Scientist: The target is a DUF5678 domain-containing protein from the TACK group: MVKTTIDVDDDLWRRFSLLVLRDRGERRKNEVILELLREYVERGGLSDTNQQQLEQIMRLEDEREAFLRMRERLLQDPNYAGKYVAVFKGKIVGCNEVKEELAETVYGRYGYVPIYIDKVAPKERVVEAPSPELVRP

The starting design is a 72-residue minibinder: GEFYLRFKTKDQAAIYMLILERRPAVKNIDLEENSDGSWTIIFNIVADSEEEALEKVYDILWNADLLLKKQQ

Modelled complex:
């Protein structure tokens, strides 16, 4: 289940809220929003091939999230630190110093399913100091 | 610098935009239709050099490219 927030125009939100109250009663806005989202997805659906690819990419990103959650622990483990790991269904399923060898092994074992491969290393902050980049016109 | 990724269809481009949107180094993502009907994602990479930026692009896309290309 996903929880998220969106910015909504105040006037649009008031009109929506009034109509939902009129038509459905109180506390039905979430239900109506979900029905509208479902209708949009069904109306503009992807081809079967593109839908399958989207689902696999979404699962691949889930495996990346799992890797990110375990990265600090893996950095402290000499068996993993500085090596590549493969994550499948939220678990480590392989480890190798060479990225391409790890990929060949895990895709050979499990098939072409969403497996995330990355190096167990500290990531540098991407955010730079604010002032030097912006400073001099 | 500014980077371009070309796709045959809008749907394929949209799928890869999901990957790009989740990376902090990626900025200013945009999508354009080319005159031949293909689609281009345009984006910037926060990096210290063009070589580093290119390496980041490769690293961001590597897992998805591998997974999807092996299924073809």
């Amino acid at each position: 289940m996903v929880k998220t927030t969106i910015d909504v125009d105040d006037d649009l939100w008031r009109r929506f809220s009034l109509l939902v109250l009129r038509d459905r009663g109180e506390r039905r806005k979430n239900e109506v929003i979900l029905e509208l989202l479902r209708e949009y997805v069904e109306r503009g659906g992807l081809s079967d091939t593109n839908q399958q690819q989207l689902e696999q990419i979404m699962r691949l990103e889930d495996e990346r999230e799992a890797f990110l959650r375990m990265r600090e622990r893996l950095l402290q483990d000499p068996n993993y630190a500085g090596k590549y790991v493969a994550v499948f269904k939220g678990k480590i399923v392989g480890c190798n110093e060479v990225k391409e060898e790890l990929a060949e092994t895990v895709y050979g074992r499990y098939g072409y399913v969403p497996i995330y491969i990355d190096k167990v290393a500290p990531k540098e902050r991407v955010v730079e100091a604010p002032s030097p980049e912006l400073v001099r016109p | 610098g500014e980077f371009y990724l070309r796709f045959k269809t809008k749907d394929q481009a949209a799928i890869y935009m999901l990957i790009l949107e989740r990376r902090p180094a990626v900025k200013n993502i945009d999508l354009e239709e080319n005159s031949d009907g293909s689609w281009t994602i345009i984006f910037n990479i926060v990096a210290d050099s063009e070589e580093e930026a290119l390496e980041k692009v490769y690293d961001i896309l590597w897992n998805a490219d591998l997974l999807l290309k092996k299924q073809q």

Where do they meet?

Colleague: The binder's first helix lies along the target's helical stretch from N50 to E65. Its second helix covers a largely hydrophobic patch that includes target L60, Y107 and Y112 through I117. All the complexes here are models, and the binding outcomes are predictions drawn from them, not measurements.

Scientist: In the second helix, binder N63 touches target L60 and Y116 and hydrogen-bonds to the I117 backbone. Binder L67 nestles among target Q56, L60, Y107, V113 and P114. Does N63D/L67R compromise binding relative to the start?

Colleague: Yes, predicted binding is far worse, and no reliable pose emerges. Putting charges against a greasy patch is probably costly, though this pair cannot apportion the blame. The start remains the working design.

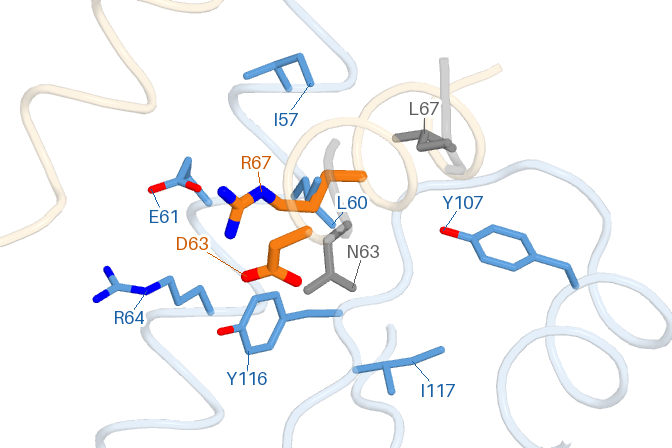
N63D/L67R is overlaid on the earlier pose, with old side chains gray, new ones orange, and target residues, including L60, Y107 and Y116, blue. Only one of the repeated predictions is pictured each time, with dashes for its possible hydrogen bonds; the discussion ignores those that don't recur across predictions.

Scientist: Y58W/L67A changes that leucine along with binder Y58, which sits in the same helix without a lasting target contact. Which binds more strongly, this variant or the working design?

Colleague: The working design, by a wide predicted margin. The variant has no dependable pose. Alanine may leave the leucine's pocket underfilled, but the tryptophan could also contribute.

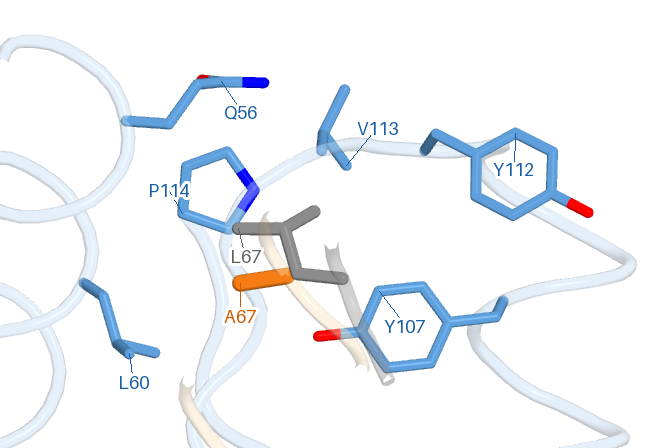
L67A is shown with target Q56, L60, Y107, V113 and P114.

Scientist: Binder loop residue R23 forms a salt bridge with target E61 and rests against the like-charged target R64. How does R23V bind compared with the working design?

Colleague: It is predicted to bind more weakly. Valine makes no lasting contact, the binder shifts, and binder I15 and R22 lose their packing against target I57 and E61, respectively. The arginine may help seat the first helix.

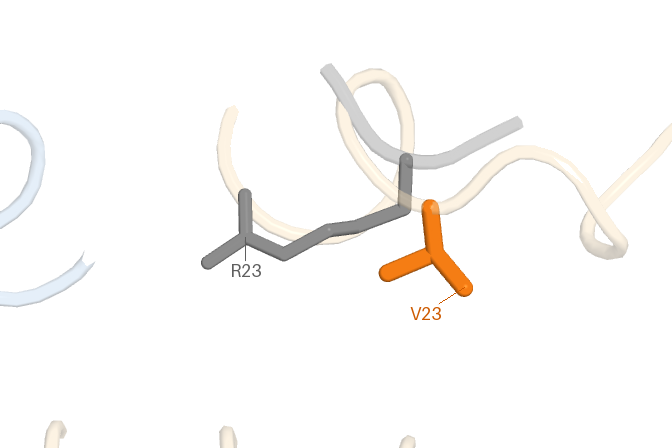
R23V is shown with the old binder laid onto the new pose and no target residue close enough to draw.

Scientist: Binder D11, in the first helix, touches target L46 and hydrogen-bonds to target N50. Does D11H/L67M, which also replaces the pocket leucine, improve complementarity?

Colleague: No, modelled binding worsens. Histidine bonds to the target N50 backbone but loses L46, while methionine trades target Y107 for I57. Binder R22 also loses its salt bridge to target E61. Either edit could be responsible.

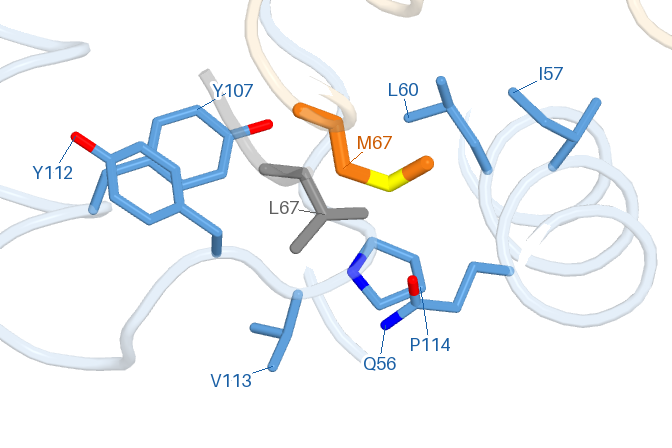
L67M is shown among target Q56, I57, L60, Y107 and P114.

Scientist: In the second helix, binder W62 lies against target K99, A103 and I117, and binder L68 against target Q53 and I57. Does W62H/L68F compromise binding?

Colleague: Yes, the prediction is weaker. Phenylalanine keeps the leucine's partners, whereas histidine only grazes target K99, and binder V46 parts from target V126. That suggests the smaller ring is the problem, without isolating it.

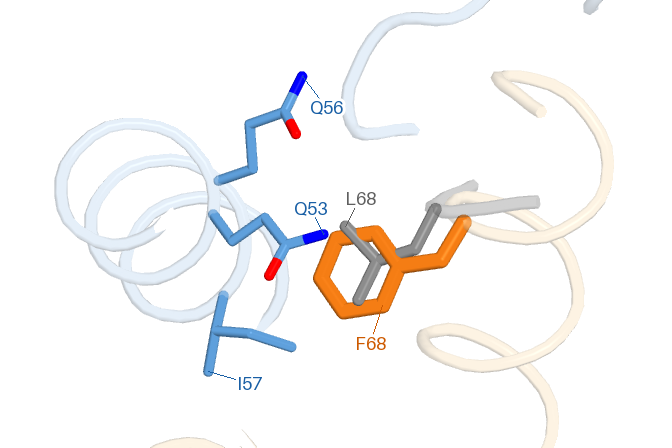
L68F is shown beside target Q53, Q56 and I57.

Scientist: R23E/Q71Y replaces the arginine paired with target E61 and a second-helix glutamine that hydrogen-bonds to the target Y112 backbone. Which binds more strongly, this or the working design?

Colleague: Neither; they look equivalent in the models. Glutamate sits near the like-charged target E61, and tyrosine lies against target Q53 and Y112. The binder shifts, losing its D11 contacts but gaining packing against target L54, M58 and K123. Gains may offset losses, and neither edit is kept.

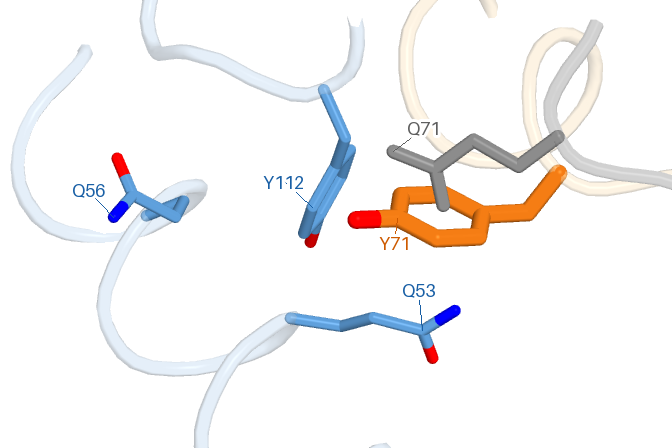
Q71Y is shown with target Q53, Q56 and Y112.

Scientist: W62I alone replaces the ring that spans target K99, A103 and I117. How does this variant compare?

Colleague: It is expected to bind far more weakly, and it cannot be placed with confidence. Isoleucine is hydrophobic too, so tryptophan's breadth and reach probably matter.

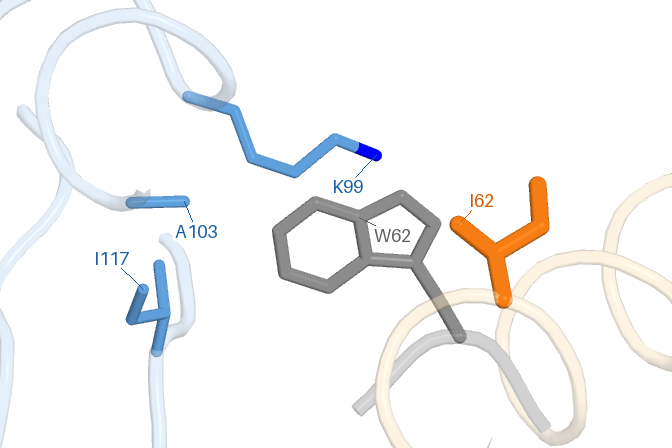
W62I is overlaid on the earlier pose beside target K99, A103 and I117.

Scientist: Binder loop residue A25 just brushes target V126, while binder N63 bonds to the target I117 backbone. Does A25R/N63F improve the fit?

Colleague: No, computed binding falls sharply, leaving no trustworthy pose. Phenylalanine may crowd the site, or the added arginine may interfere; the two effects cannot be separated.

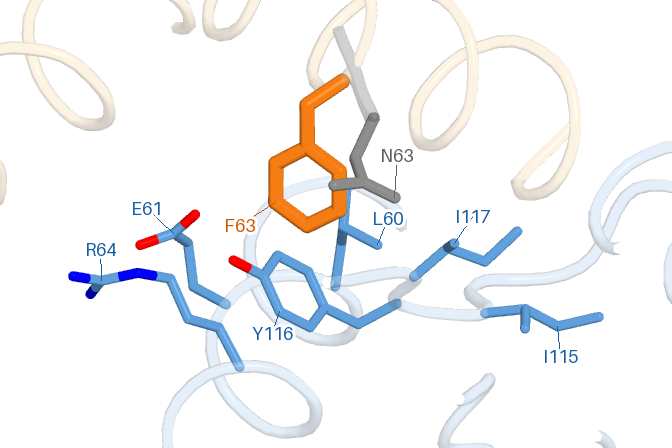
N63F is overlaid on the earlier pose near target L60, Y116 and I117.

Scientist: Does L67R by itself, in the pocket lined by target L60, Y107, V113 and P114, compromise binding?

Colleague: Yes, severely in the prediction, again without a reliable pose. This edit is damaging even without N63D, probably because the pocket cannot repay the cost of stripping water from a charged group.

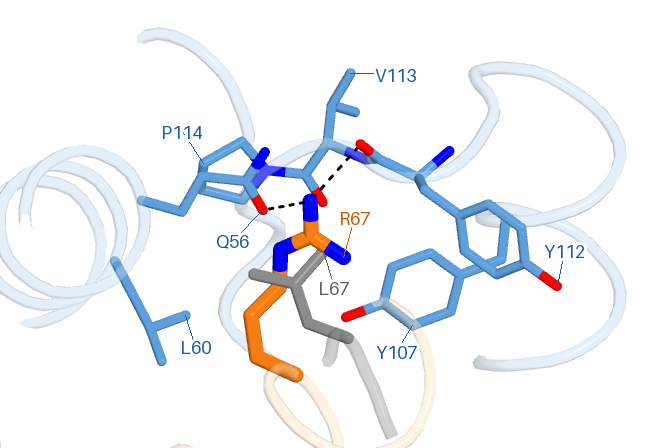
L67R is shown with target L60, Y107, V113 and P114.

Scientist: N63P replaces the asparagine that meets target L60, Y116 and the I117 backbone. How does it rank against the working design?

Colleague: They are predicted to be about equal. Proline retains only target Y116, but in a shifted pose binder Y58 hydrogen-bonds to target K99 and binder Q71 leans on target Y112. The bond to I117 therefore seems replaceable. The working design keeps asparagine.

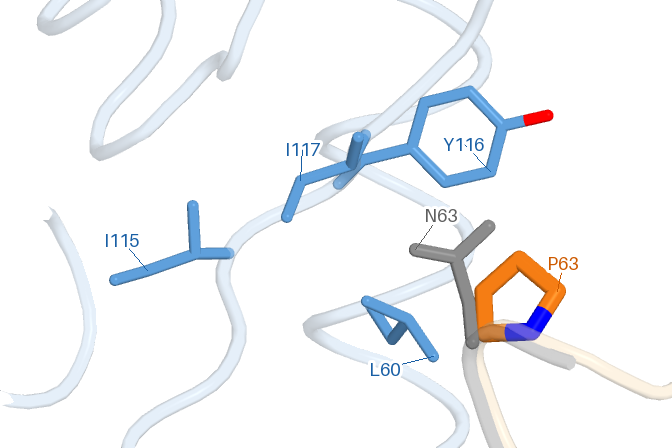
N63P is shown near target L60, I115, Y116 and I117.

Scientist: Binder loop residues A47 and D48 have no persistent target contacts. How does A47M/D48H bind by comparison?

Colleague: It is predicted to bind more tightly. Histidine settles against target V127, and methionine skims target E124. Added packing may help, as may removing a negative charge near an acidic target loop. Both edits enter the working design, with their shares of the gain unknown.

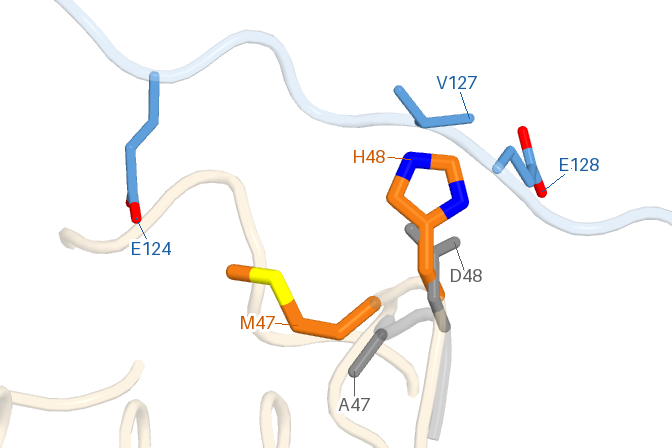
A47M/D48H is shown with target E124, V127 and E128.

Scientist: On that background, binder R23 still meets target E61 and R64. Does R23S improve complementarity?

Colleague: No, modelled binding is far worse. Serine finds no steady partner and the binder moves. Despite some new contacts, binder R22, H48 and L67 lose their links to target E65, V127 and L60, respectively. Every replacement tried here comes with a shift, suggesting that arginine sets the pose, although the R23E/Q71Y variant apparently compensates.

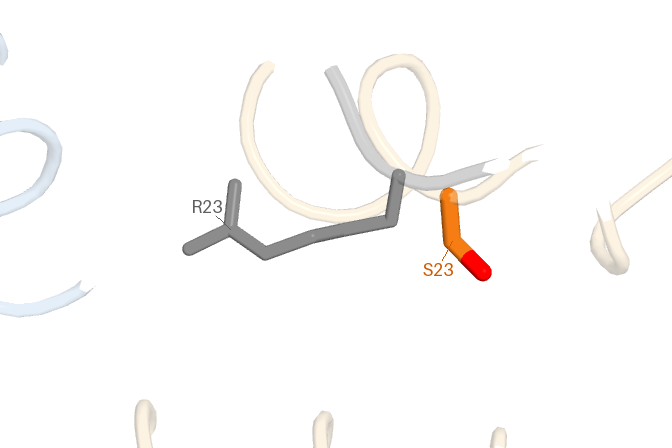
R23S is shown with the old binder laid onto the new pose and no target residue within drawing range.

Scientist: Binder K56, in the second helix, forms a salt bridge with target E124. Does K56I compromise binding?

Colleague: Yes, the predicted loss is large. Isoleucine makes no lasting contact, and binder I15 slips off target L54. The charge pair probably helps hold the target's loop against the binder.

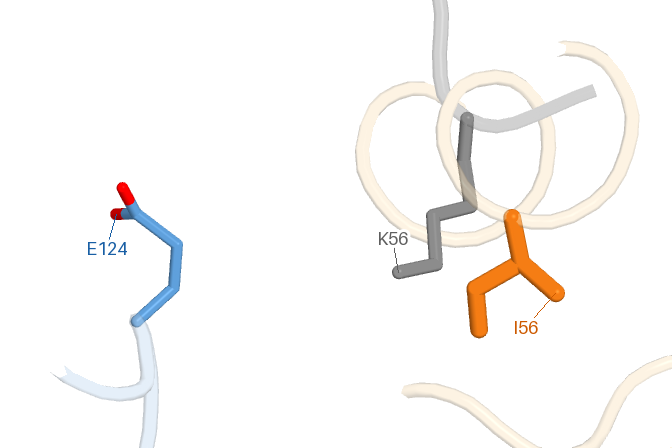
K56I is shown beside target E124.

Scientist: Binder W62 now rests on target K99 and I117. Which binds more strongly, W62N or the working design?

Colleague: The working design, by far, in the models. Asparagine hardly reaches target K99, and other packing disappears, including binder L67 against target Y107. A small polar group seems unable to stand in for the broad ring.

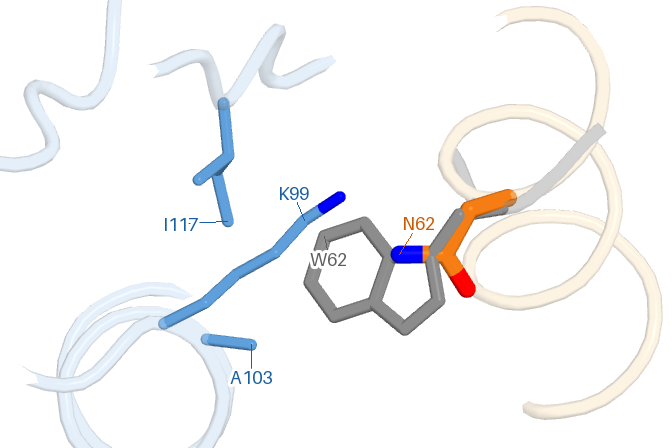
W62N is shown with target K99, A103 and I117.

Scientist: In the first helix, binder I15 touches target L54 and I57, and binder R22 forms salt bridges with target E61 and E65. How does I15N/R22W compare?

Colleague: Its computed binding is much weaker, with no convincing pose. It removes both a hydrophobic contact and a complementary charge, and either loss could explain the result.

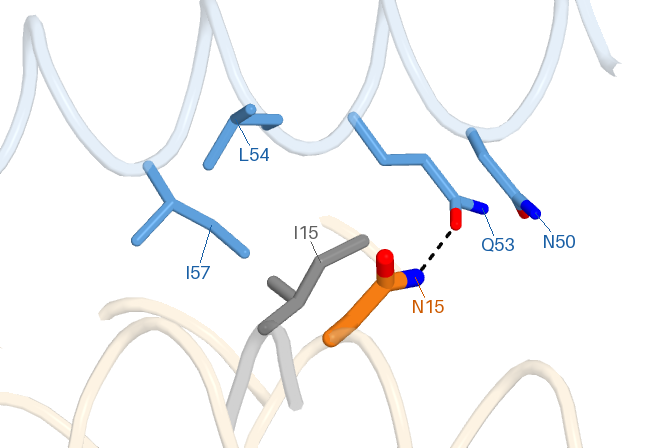
I15N is shown near target N50, Q53, L54 and I57.

Scientist: Binder L18, in the same helix, only grazes target L54. Does L18Y improve complementarity?

Colleague: Yes, predicted binding improves. Tyrosine reaches across target L54, I57, M58 and E61, so the larger ring probably covers helix surface that leucine leaves open. L18Y joins the working design.

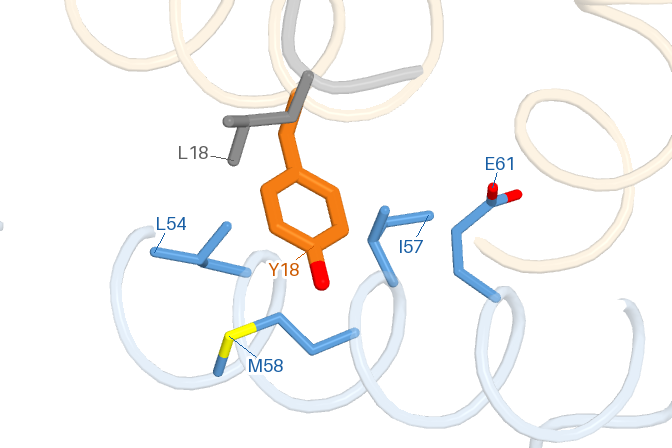
L18Y is shown with target L54, I57, M58 and E61.

Scientist: With that tyrosine in place, binder W62 contacts target K99, A103 and I117. Does W62V compromise binding?

Colleague: Yes, it is expected to bind more weakly. Valine just brushes target K99, and a shift brings binder D59 near the like-charged target E124. Lost coverage is again the likely cause. The contacts don't explain why the drop is milder than with isoleucine, and the backgrounds differ.

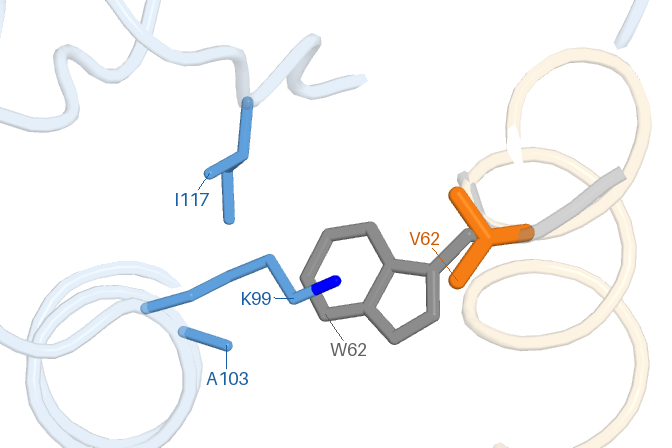
W62V is shown beside target K99, A103 and I117.

Scientist: Neither binder R6, in the first strand, nor binder loop residue A25 now has a steady target contact. How does R6P/A25V rank against the working design?

Colleague: The variant appears stronger in the prediction. Proline lightly touches target L134, V135 and R136, valine has no lasting partner, and binder N63 gains packing against target I117. Removing a positive charge near target R136 might help, but these sparse contacts don't settle the cause. Both edits are kept.

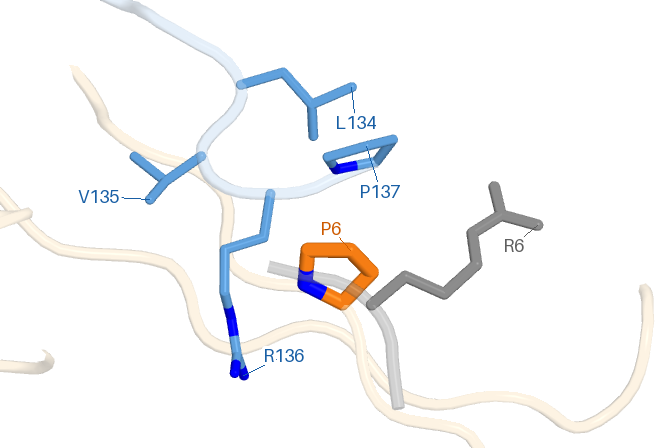
R6P is shown with target L134, V135, R136 and P137.

Scientist: Which design comes out best overall?

Colleague: The one carrying R6P/L18Y/A25V/A47M/D48H, which is predicted to bind far better than the start and has a confidently modelled interface. Its sequence is: GEFYLPFKTKDQAAIYMYILERRPVVKNIDLEENSDGSWTIIFNIVMHSEEEALEKVYDILWNADLLLKKQQ

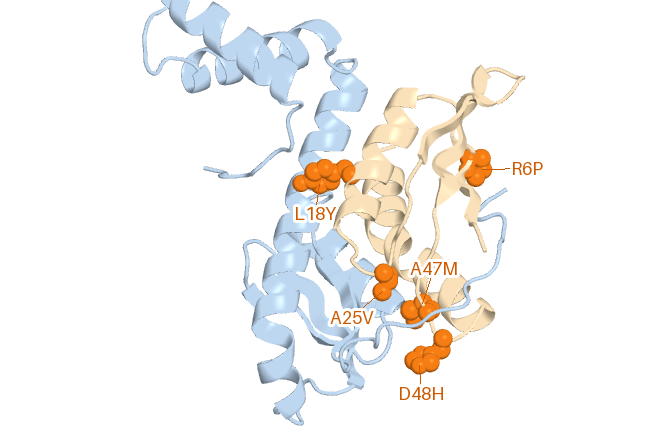
The whole final complex is shown with the target pale blue, the binder pale orange, and side chains that differ from the start as orange spheres.

Scientist: So what does this target want from a binder?

Colleague: On the binder's second helix, the predictions favor tryptophan at 62 against target K99 and I117, and leucine at 67 in the pocket around target L60 and Y107. On the first helix, they favor tyrosine at 18 across target L54 and M58. They also favor positive side chains facing the target's glutamates, with binder R23 at E61 and binder K56 at E124. Hydrophobic I15 and positive R22 on the binder look worth keeping, though they are only changed together.

Along the target's C-terminal stretch, the models favor the binder pair M47 and H48, with the histidine against target V127. The best design also has backbone hydrogen bonds from binder E2 and Y4 to the target's E133 to V135 segment, though no variant isolates their value.

The predictions argue against smaller side chains at binder 62, arginine at 67, valine or serine at 23, and isoleucine in place of the lysine at 56. They favor preserving those anchors while adding packing from positions that make little contact.